Shaping a minibinder against a Streptomyces glycosyl hydrolase

The target is a glycosyl hydrolase from Streptomyces sp. SID486, possibly just one domain of it. The binder is an 88-residue minibinder.

Target sequence: MYLWMNHTGPDGRLNTHWLHKTWTSWRGSWGDSLGWIVTRPAAMARYKGRLWRVATGTDQRMYAATGTSKLYGTEVRPHWTNAGTINAWPSTHGPALAVHQDDLWVFHRDPKGALRFCRESQHWGALGLVSWQAPSKLMDEPSAASHDSKLYVMYRR

Starting binder: MKKIFVNKGFRLVEEKNDGDDVFAERYKKGTDRVKIHANKKTGEYKMTKQSPGHQHSFFADPDSKISVDEFLKLAMSQIVKIEAEDES

A model of the two together, with the target as the first chain:
């Protein structure tokens, strides 16, 4: 049983930290094996037994990685494996992830401020549009979660 | 959970609830922003904090068996530690 954290400092390098309920402090390593550079928060979800991490790169493309626990000496931490690029639509903000109806949903904003989504079961190709809105100067990341067959998405127009 | 952020000077700017089990909240303090999405029935919690030069995201697995309040306290404690270390 773990809590997970991704952190990006001024250099844009994505770091993962984690906490087991029996520990007195968070553990982790600075940097990761995939070398991602990001300027917006990454998102995580537990999907089909694996931890998923999705972030928007500086090239406006979303990148996915999956992880399993891997023992490093006496420490357990994710071993991140590249899971490819998510959909062809540009993304300007950090994504939101939710597991809903046995599928992984990714919500993101495009350069015009539209809120879009895609799903793993459709190989990220079945893009949908949640809301079309002229962008504001203070656009922000969406958030999402699933509960009792309902998918909840929060976003600012 | 509003107290943990309001006591630190954040202002609640958006809130949504679905019964007693699911909520989403957004807070703002100057250039700092916090977003929370929680399912108290499953124990799946998500939180982000964004500030100049720092992007934090936290995730509690559904089997974590901690309260949302404990999750948020642990997350904020780690953020404060990391941001202080980066400034030293």
């Amino acid at each position: 049983m773990y809590l997970w954290m991704n952190h990006t400092g001024p250099d844009g390098r994505l770091n993962t930290h984690w906490l087991h309920k029996t520990w007195t402090s968070w553990r982790g390593s600075w940097g990761d094996s995939l070398g991602w550079i990001v300027t917006r928060p990454a998102a995580m979800a537990r999907y089909k037994g694996r931890l998923w991490r999705v972030a928007t790169g500086t090239d406006q493309r979303m990148y996915a990685a999956t992880g399993t626990s891997k023992l490093y000496g006496t420490e357990v931490r994710p071993h991140w494996t590249n899971a490819g690029t998510i959909n062809a639509w540009p993304s300007t903000h950090g994504p939101a992830l939710a597991v809903h109806q046995d599928d992984l949903w990714v919500f993101h904003r495009d350069p015009k401020g539209a809120l879009r989504f895609c799903r793993e079961s459709q190989h990220w190709g079945a893009l949908g549009l949640v809301s079309w809105q002229a962008p504001s100067k203070l656009m922000d990341e969406p958030s999402a979660a699933s509960h009792d067959s309902k998918l909840y998405v929060m976003y600012r127009r | 959970m509003k107290k943990i952020f309001v006591n630190k000077g954040f202002r609640l700017v958006e809130e949504k609830n679905d019964g007693d089990d699911v909520f989403a909240e957004r807070y703002k303090k100057g250039t700092d922003r916090v977003k929370i999405h929680a399912n108290k029935k499953t124990g799946e919690y998500k939180m982000t904090k964004q500030s100049p030069g720092h992007q934090h995201s936290f995730f509690a697995d559904p089997d974590s068996k901690i309260s949302v309040d404990e999750f948020l306290k642990l997350a904020m404690s780690q953020i404060v530690k990391i941001e202080a270390e980066d400034e030293s």

The site consists of strands and loops, mainly around target residues 3–8, 39–46 and 140–156. Binder residues 55–59 pair with the first stretch, backbone to backbone, with a binder helix lying alongside, while the other binder strands cover the remaining stretches. Every structure and binding effect described here is computed, not measured. Each variant is compared with the working design, the best so far, and substitutions always refer to the binder.

What is the impact of Arg33Phe? The arginine forms a salt bridge with target Asp140 but lies near the like-charged target Arg40. Negligible, by prediction, and it is not kept. Phenylalanine only grazes target Arg156. Losing an attraction and a repulsion together may roughly balance out.

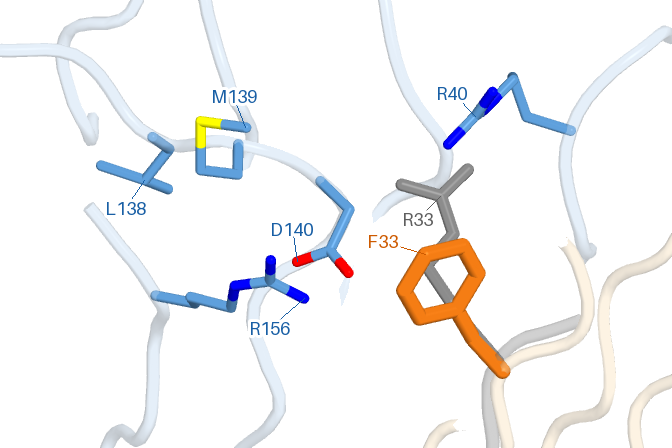
Arg33Phe near target Arg40, Asp140 and Arg156, with the old side chain gray, the new one orange and target residues blue. Dashes in these pictures mark polar contacts in a single prediction; some don't hold up in repeat predictions, and the text doesn't count them.

Is binding gained or reduced with Val22Gln and Ile82Leu? Val22 rests on target His147, and Ile82 on target Met5, His7 and Trp30. Neither; predicted binding is about unchanged, and both are dropped. Glutamine makes only glancing contact with target Ala145, His147 and Tyr152. Leucine trades Trp30 for target His17, plausibly an even exchange.

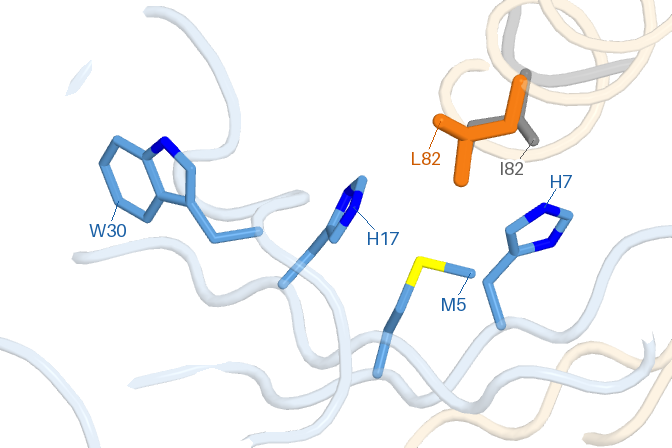
Ile82Leu with target Met5, His7, His17 and Trp30.

Is Ile82Leu a help or a hindrance when paired with Arg33Tyr? These replace the same helix packing and the salt bridge to target Asp140. Neither, really, in the model, so the working design stands. Leucine again shifts toward target His17, and tyrosine just brushes target Asp140 and Arg156. Neither aromatic tried at position 33 finds much to lie against.

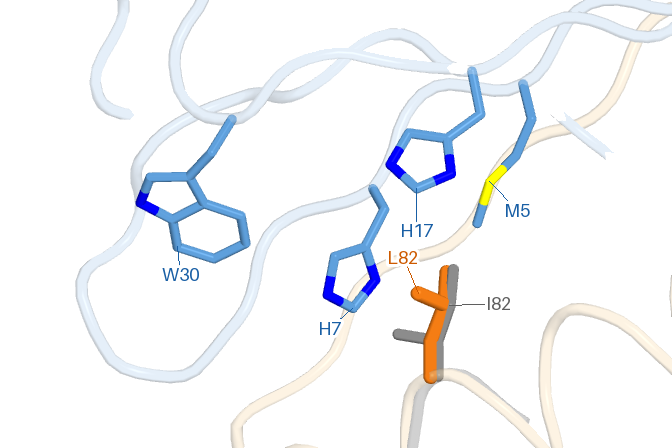
Ile82Leu among target Met5, His7, His17 and Trp30.

Do Lys46Leu and Phe59Gln tend to improve or spoil binding? Lys46 hydrogen-bonds to the backbone of target Leu97 and Ala144, while Phe59 packs against target Trp4, Met44, Ala45, Arg46 and Leu51. They are predicted to spoil it severely, and are discarded. Leucine has no side-chain donor and makes no lasting contact. Glutamine keeps the strand pairing and bonds to the Met44 backbone, but gives up most of the ring's packing. Either loss could be costly, and this variant cannot separate them.

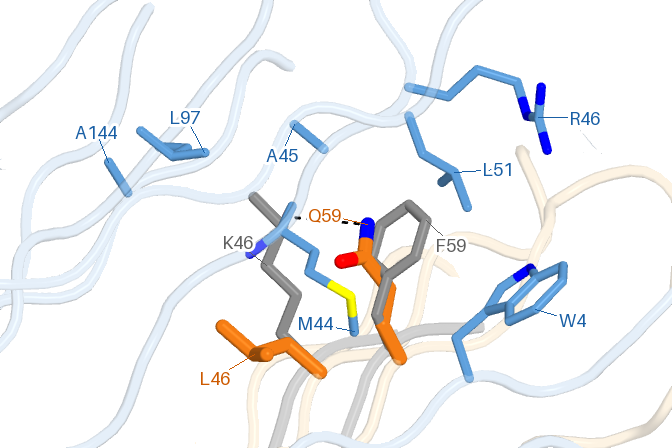
Phe59Gln and Lys46Leu with target Trp4, Met44, Ala45, Arg46, Leu51, Leu97 and Ala144.

How would you describe the impact of Asn39Phe, where the asparagine hydrogen-bonds to target His147? Most likely negligible, the prediction says, so Asn39 stays. The ring lies against target Ala145 and His147, and this packing may simply make up for the lost bond.

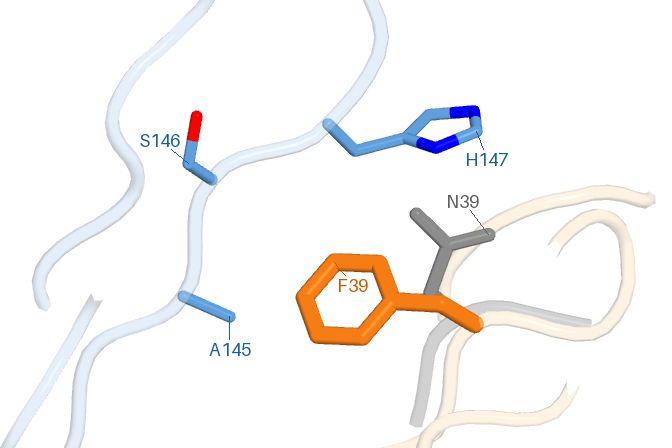
Asn39Phe beside target Ala145, Ser146 and His147.

Is binding gained or reduced with Glu85Ile, at a helix position that hardly reaches target Trp30? Neither; computed binding is much the same, and the change is left behind. Isoleucine has no stable contact with the target, so this position seems too peripheral to offer much.

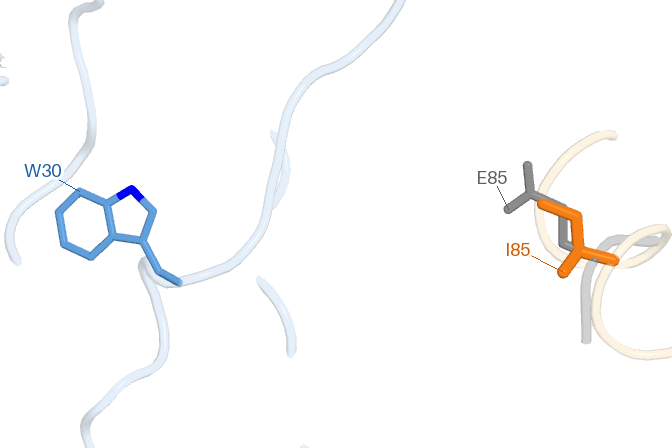
Glu85Ile near target Trp30.

What is the verdict on Asp18Glu with Lys35Asp? Asp18 packs on and hydrogen-bonds to target Tyr152, and Lys35 lies against target Asp140 and Glu141, forming a salt bridge with the latter. Neither help nor hindrance is predicted, and neither is kept. Glutamate preserves the Tyr152 contacts, while Asp35 loses touch with the target. New salt bridges, from binder Lys28 to Asp140 and binder Arg33 to Glu141, may compensate.

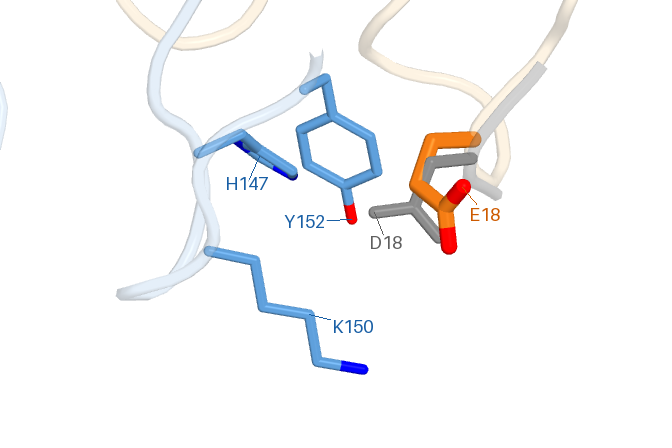
Asp18Glu with target His147, Lys150 and Tyr152.

Would Ile66Val and Phe71Tyr improve or spoil binding, given that both original residues pack on target Leu3? They seem to do neither in the model, and the working design is unchanged. The shorter valine scarcely reaches Leu3, but tyrosine maintains the ring's contact, which may be enough.

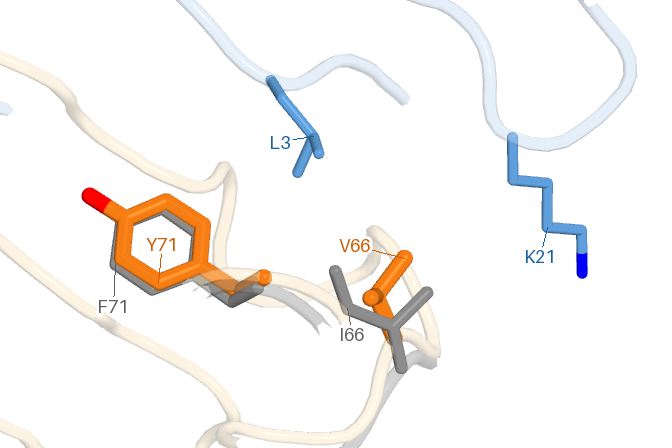
Phe71Tyr and Ile66Val near target Leu3 and Lys21.

What impact do Lys46Arg and Leu74Tyr have? Lys46 bonds to the backbone of target Leu97 and Ala144, and Leu74 sits on target Leu3 and Leu19. A negligible one is expected, and both are set aside. Arginine still donates to the target backbone, now at Met44 and Leu97. Tyrosine retains the leucine's partners and adds packing and a backbone hydrogen bond with target Trp26. Both apparently do the old jobs, but the contacts do not explain why the additions bring no gain.

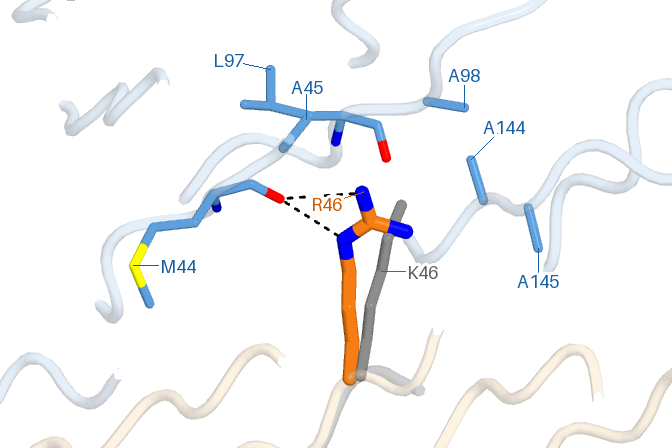
Lys46Arg with target Met44, Ala45, Leu97, Ala98, Ala144 and Ala145.

Is binding gained or reduced with Asn39Asp and Phe58Tyr? Asn39 hydrogen-bonds to target His147, and Phe58 packs on target Met5 and Trp26. Gained, according to the prediction, and both enter the working design. Aspartate keeps the bond and also packs against His147, while tyrosine has the same partners as phenylalanine. A carboxylate may suit the histidine better than an amide does, but neither substitution is tested alone.

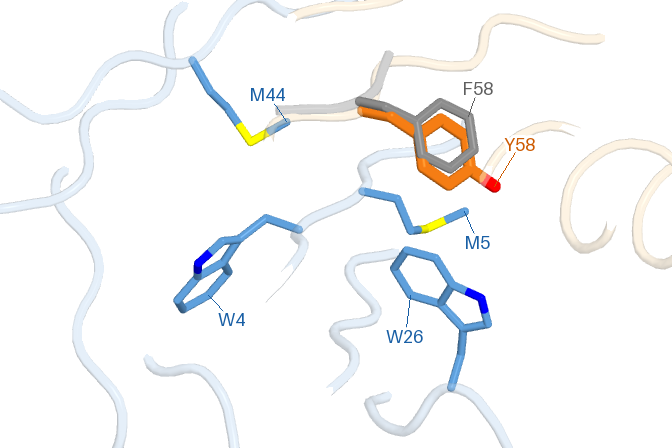
Phe58Tyr with target Trp4, Met5, Trp26 and Met44.

Are Gly53Arg and Phe59Tyr a help, a hindrance or neither? Gly53, in a loop, skims target Thr8, Gly9 and Pro10, and Phe59 packs among target Trp4, Met44, Ala45, Arg46 and Leu51. A predicted help, and both are carried forward. Arginine lies against Pro10, offering a side chain where glycine has none. Tyrosine loses the packing on Trp4 but keeps the strand pairing and the other partners, and adds a hydrogen bond to the Arg46 backbone. Its hydroxyl probably supplies that bond, although the gain could come from either substitution.

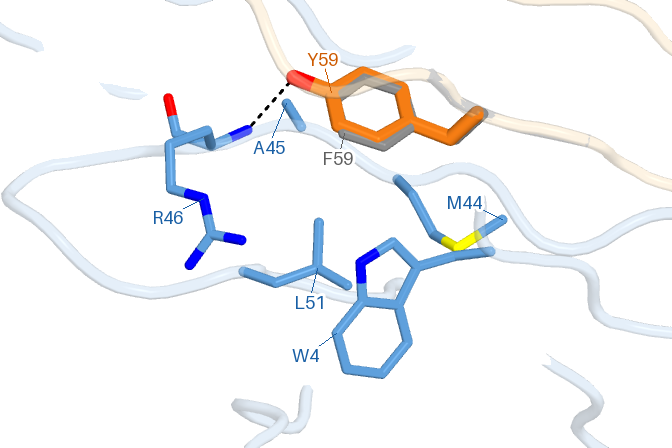
Phe59Tyr with target Trp4, Met44, Ala45, Arg46 and Leu51.

Do Pro62Phe and Ser64Leu tend to improve or spoil binding? Both are loop positions, with Pro62 lightly touching target Arg46 and Ser64 just reaching target Met1 and Leu3. Neither, as modelled, so they are not adopted. Phenylalanine packs on Arg46, and leucine on target Met1, Tyr2, Leu3 and Lys21. Elsewhere, binder Asp18 leaves target Tyr152 and comes near the like-charged target Asp148, which may offset the extra packing.

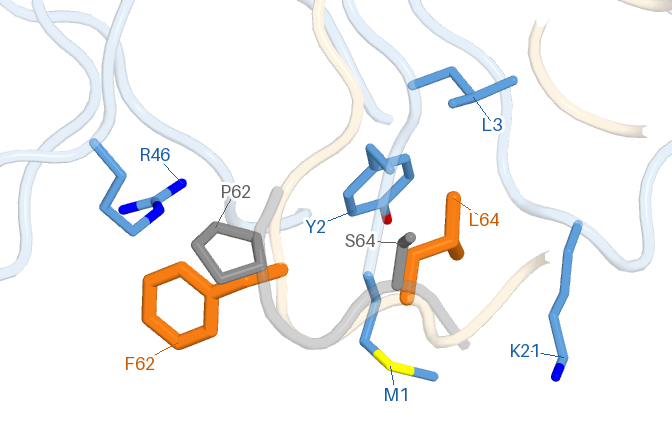
Ser64Leu and Pro62Phe with target Met1, Tyr2, Leu3, Lys21 and Arg46.

How would you describe the impact of Arg33Asn with His54Tyr? Arg33 forms its salt bridge with target Asp140, and His54 packs on and hydrogen-bonds to target His7. Negative, by prediction, and both are rejected. Asparagine holds no steady contact, and tyrosine leaves His7 for target Gly9. Because earlier variants tolerate the loss of Arg33, suspicion falls on position 54. However, the His54 hydrogen bond also disappears harmlessly in both Ile82Leu variants, so the lost packing or the combination may be responsible.

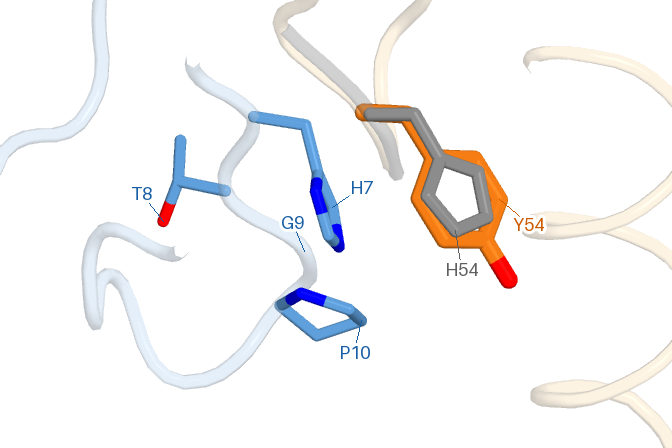
His54Tyr beside target His7, Thr8, Gly9 and Pro10.

Is binding gained or reduced with Tyr58Ile and Leu74Met? Tyr58 packs on target Met5 and Trp26. Leu74 packs on target Leu3 and Leu19, and now has a backbone hydrogen bond to Trp26. Neither; the prediction hardly moves, and the working design stays. Methionine reproduces the leucine's contacts, while isoleucine keeps only Met5. This suggests that a ring at position 58 is not essential.

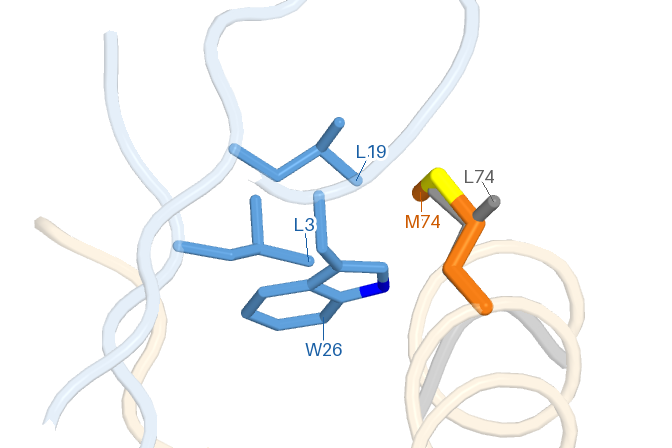
Leu74Met with target Leu3, Leu19 and Trp26.

What is the verdict on Val22Phe, where the valine rests on target His147? A help, the model predicts, and it is kept. Phenylalanine packs across target Ala145, His147 and Tyr152, and binder Asp18 gains contact with His147 and a salt bridge to target Lys150. As the only substitution here, it earns the credit. A broad, nonpolar ring probably covers this partly aromatic patch better than the small valine or the polar glutamine.

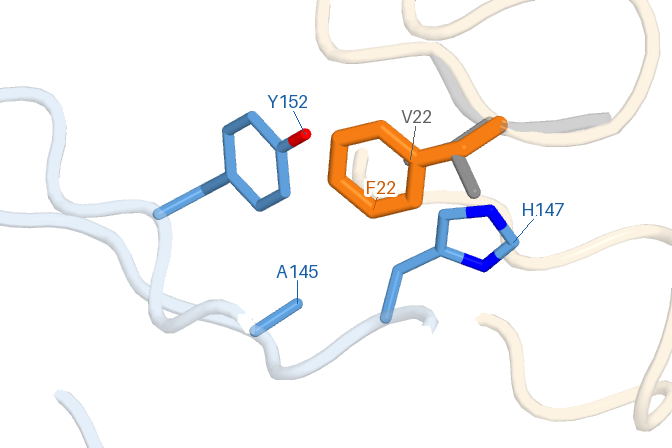
Val22Phe with target Ala145, His147 and Tyr152.

The best design overall carries Val22Phe, Asn39Asp, Gly53Arg, Phe58Tyr and Phe59Tyr. It is predicted to bind far better than the starting design, with a confidently modelled interface.

Final binder: MKKIFVNKGFRLVEEKNDGDDFFAERYKKGTDRVKIHADKKTGEYKMTKQSPRHQHSYYADPDSKISVDEFLKLAMSQIVKIEAEDES

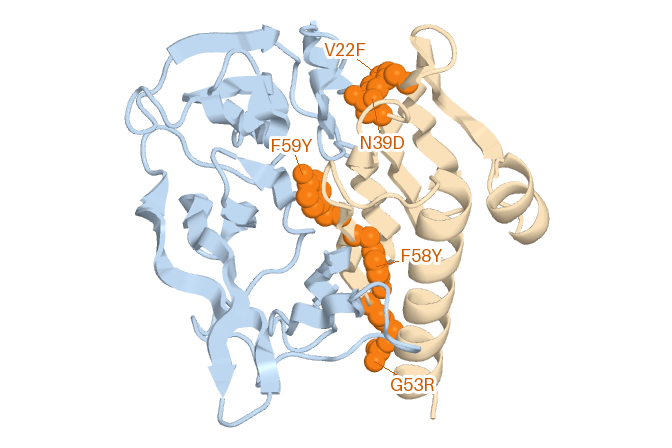
The whole final complex, with the target pale blue, the binder pale orange and the side chains that differ from the start as orange spheres.

For this target, the predictions favor a binder that keeps residues 55–59 paired with the backbone of target Trp4, Asn6 and Thr8. They favor an aromatic residue at binder position 59, with tyrosine able to bond to the target Arg46 backbone, and a long, positively charged donor at binder position 46 to reach the backbone around target Leu97. Around target His147, the preferred arrangement is phenylalanine at binder position 22, aspartate at 39 and an acidic residue at 18 for target Tyr152. Histidine at 54 and arginine at 53 serve target His7 and Pro10. Support for most of these choices comes from paired substitutions, and only the gain from Phe22 is isolated.

Binder positions 58, 66, 71, 74 and 82 accept several hydrophobic or aromatic side chains, while extra hydrophobic residues at 33, 62, 64 and 85 bring no predicted benefit. Above all, the predictions argue against removing the donor at 46 together with the ring at 59 and, less strongly, against pairing Arg33Asn with His54Tyr.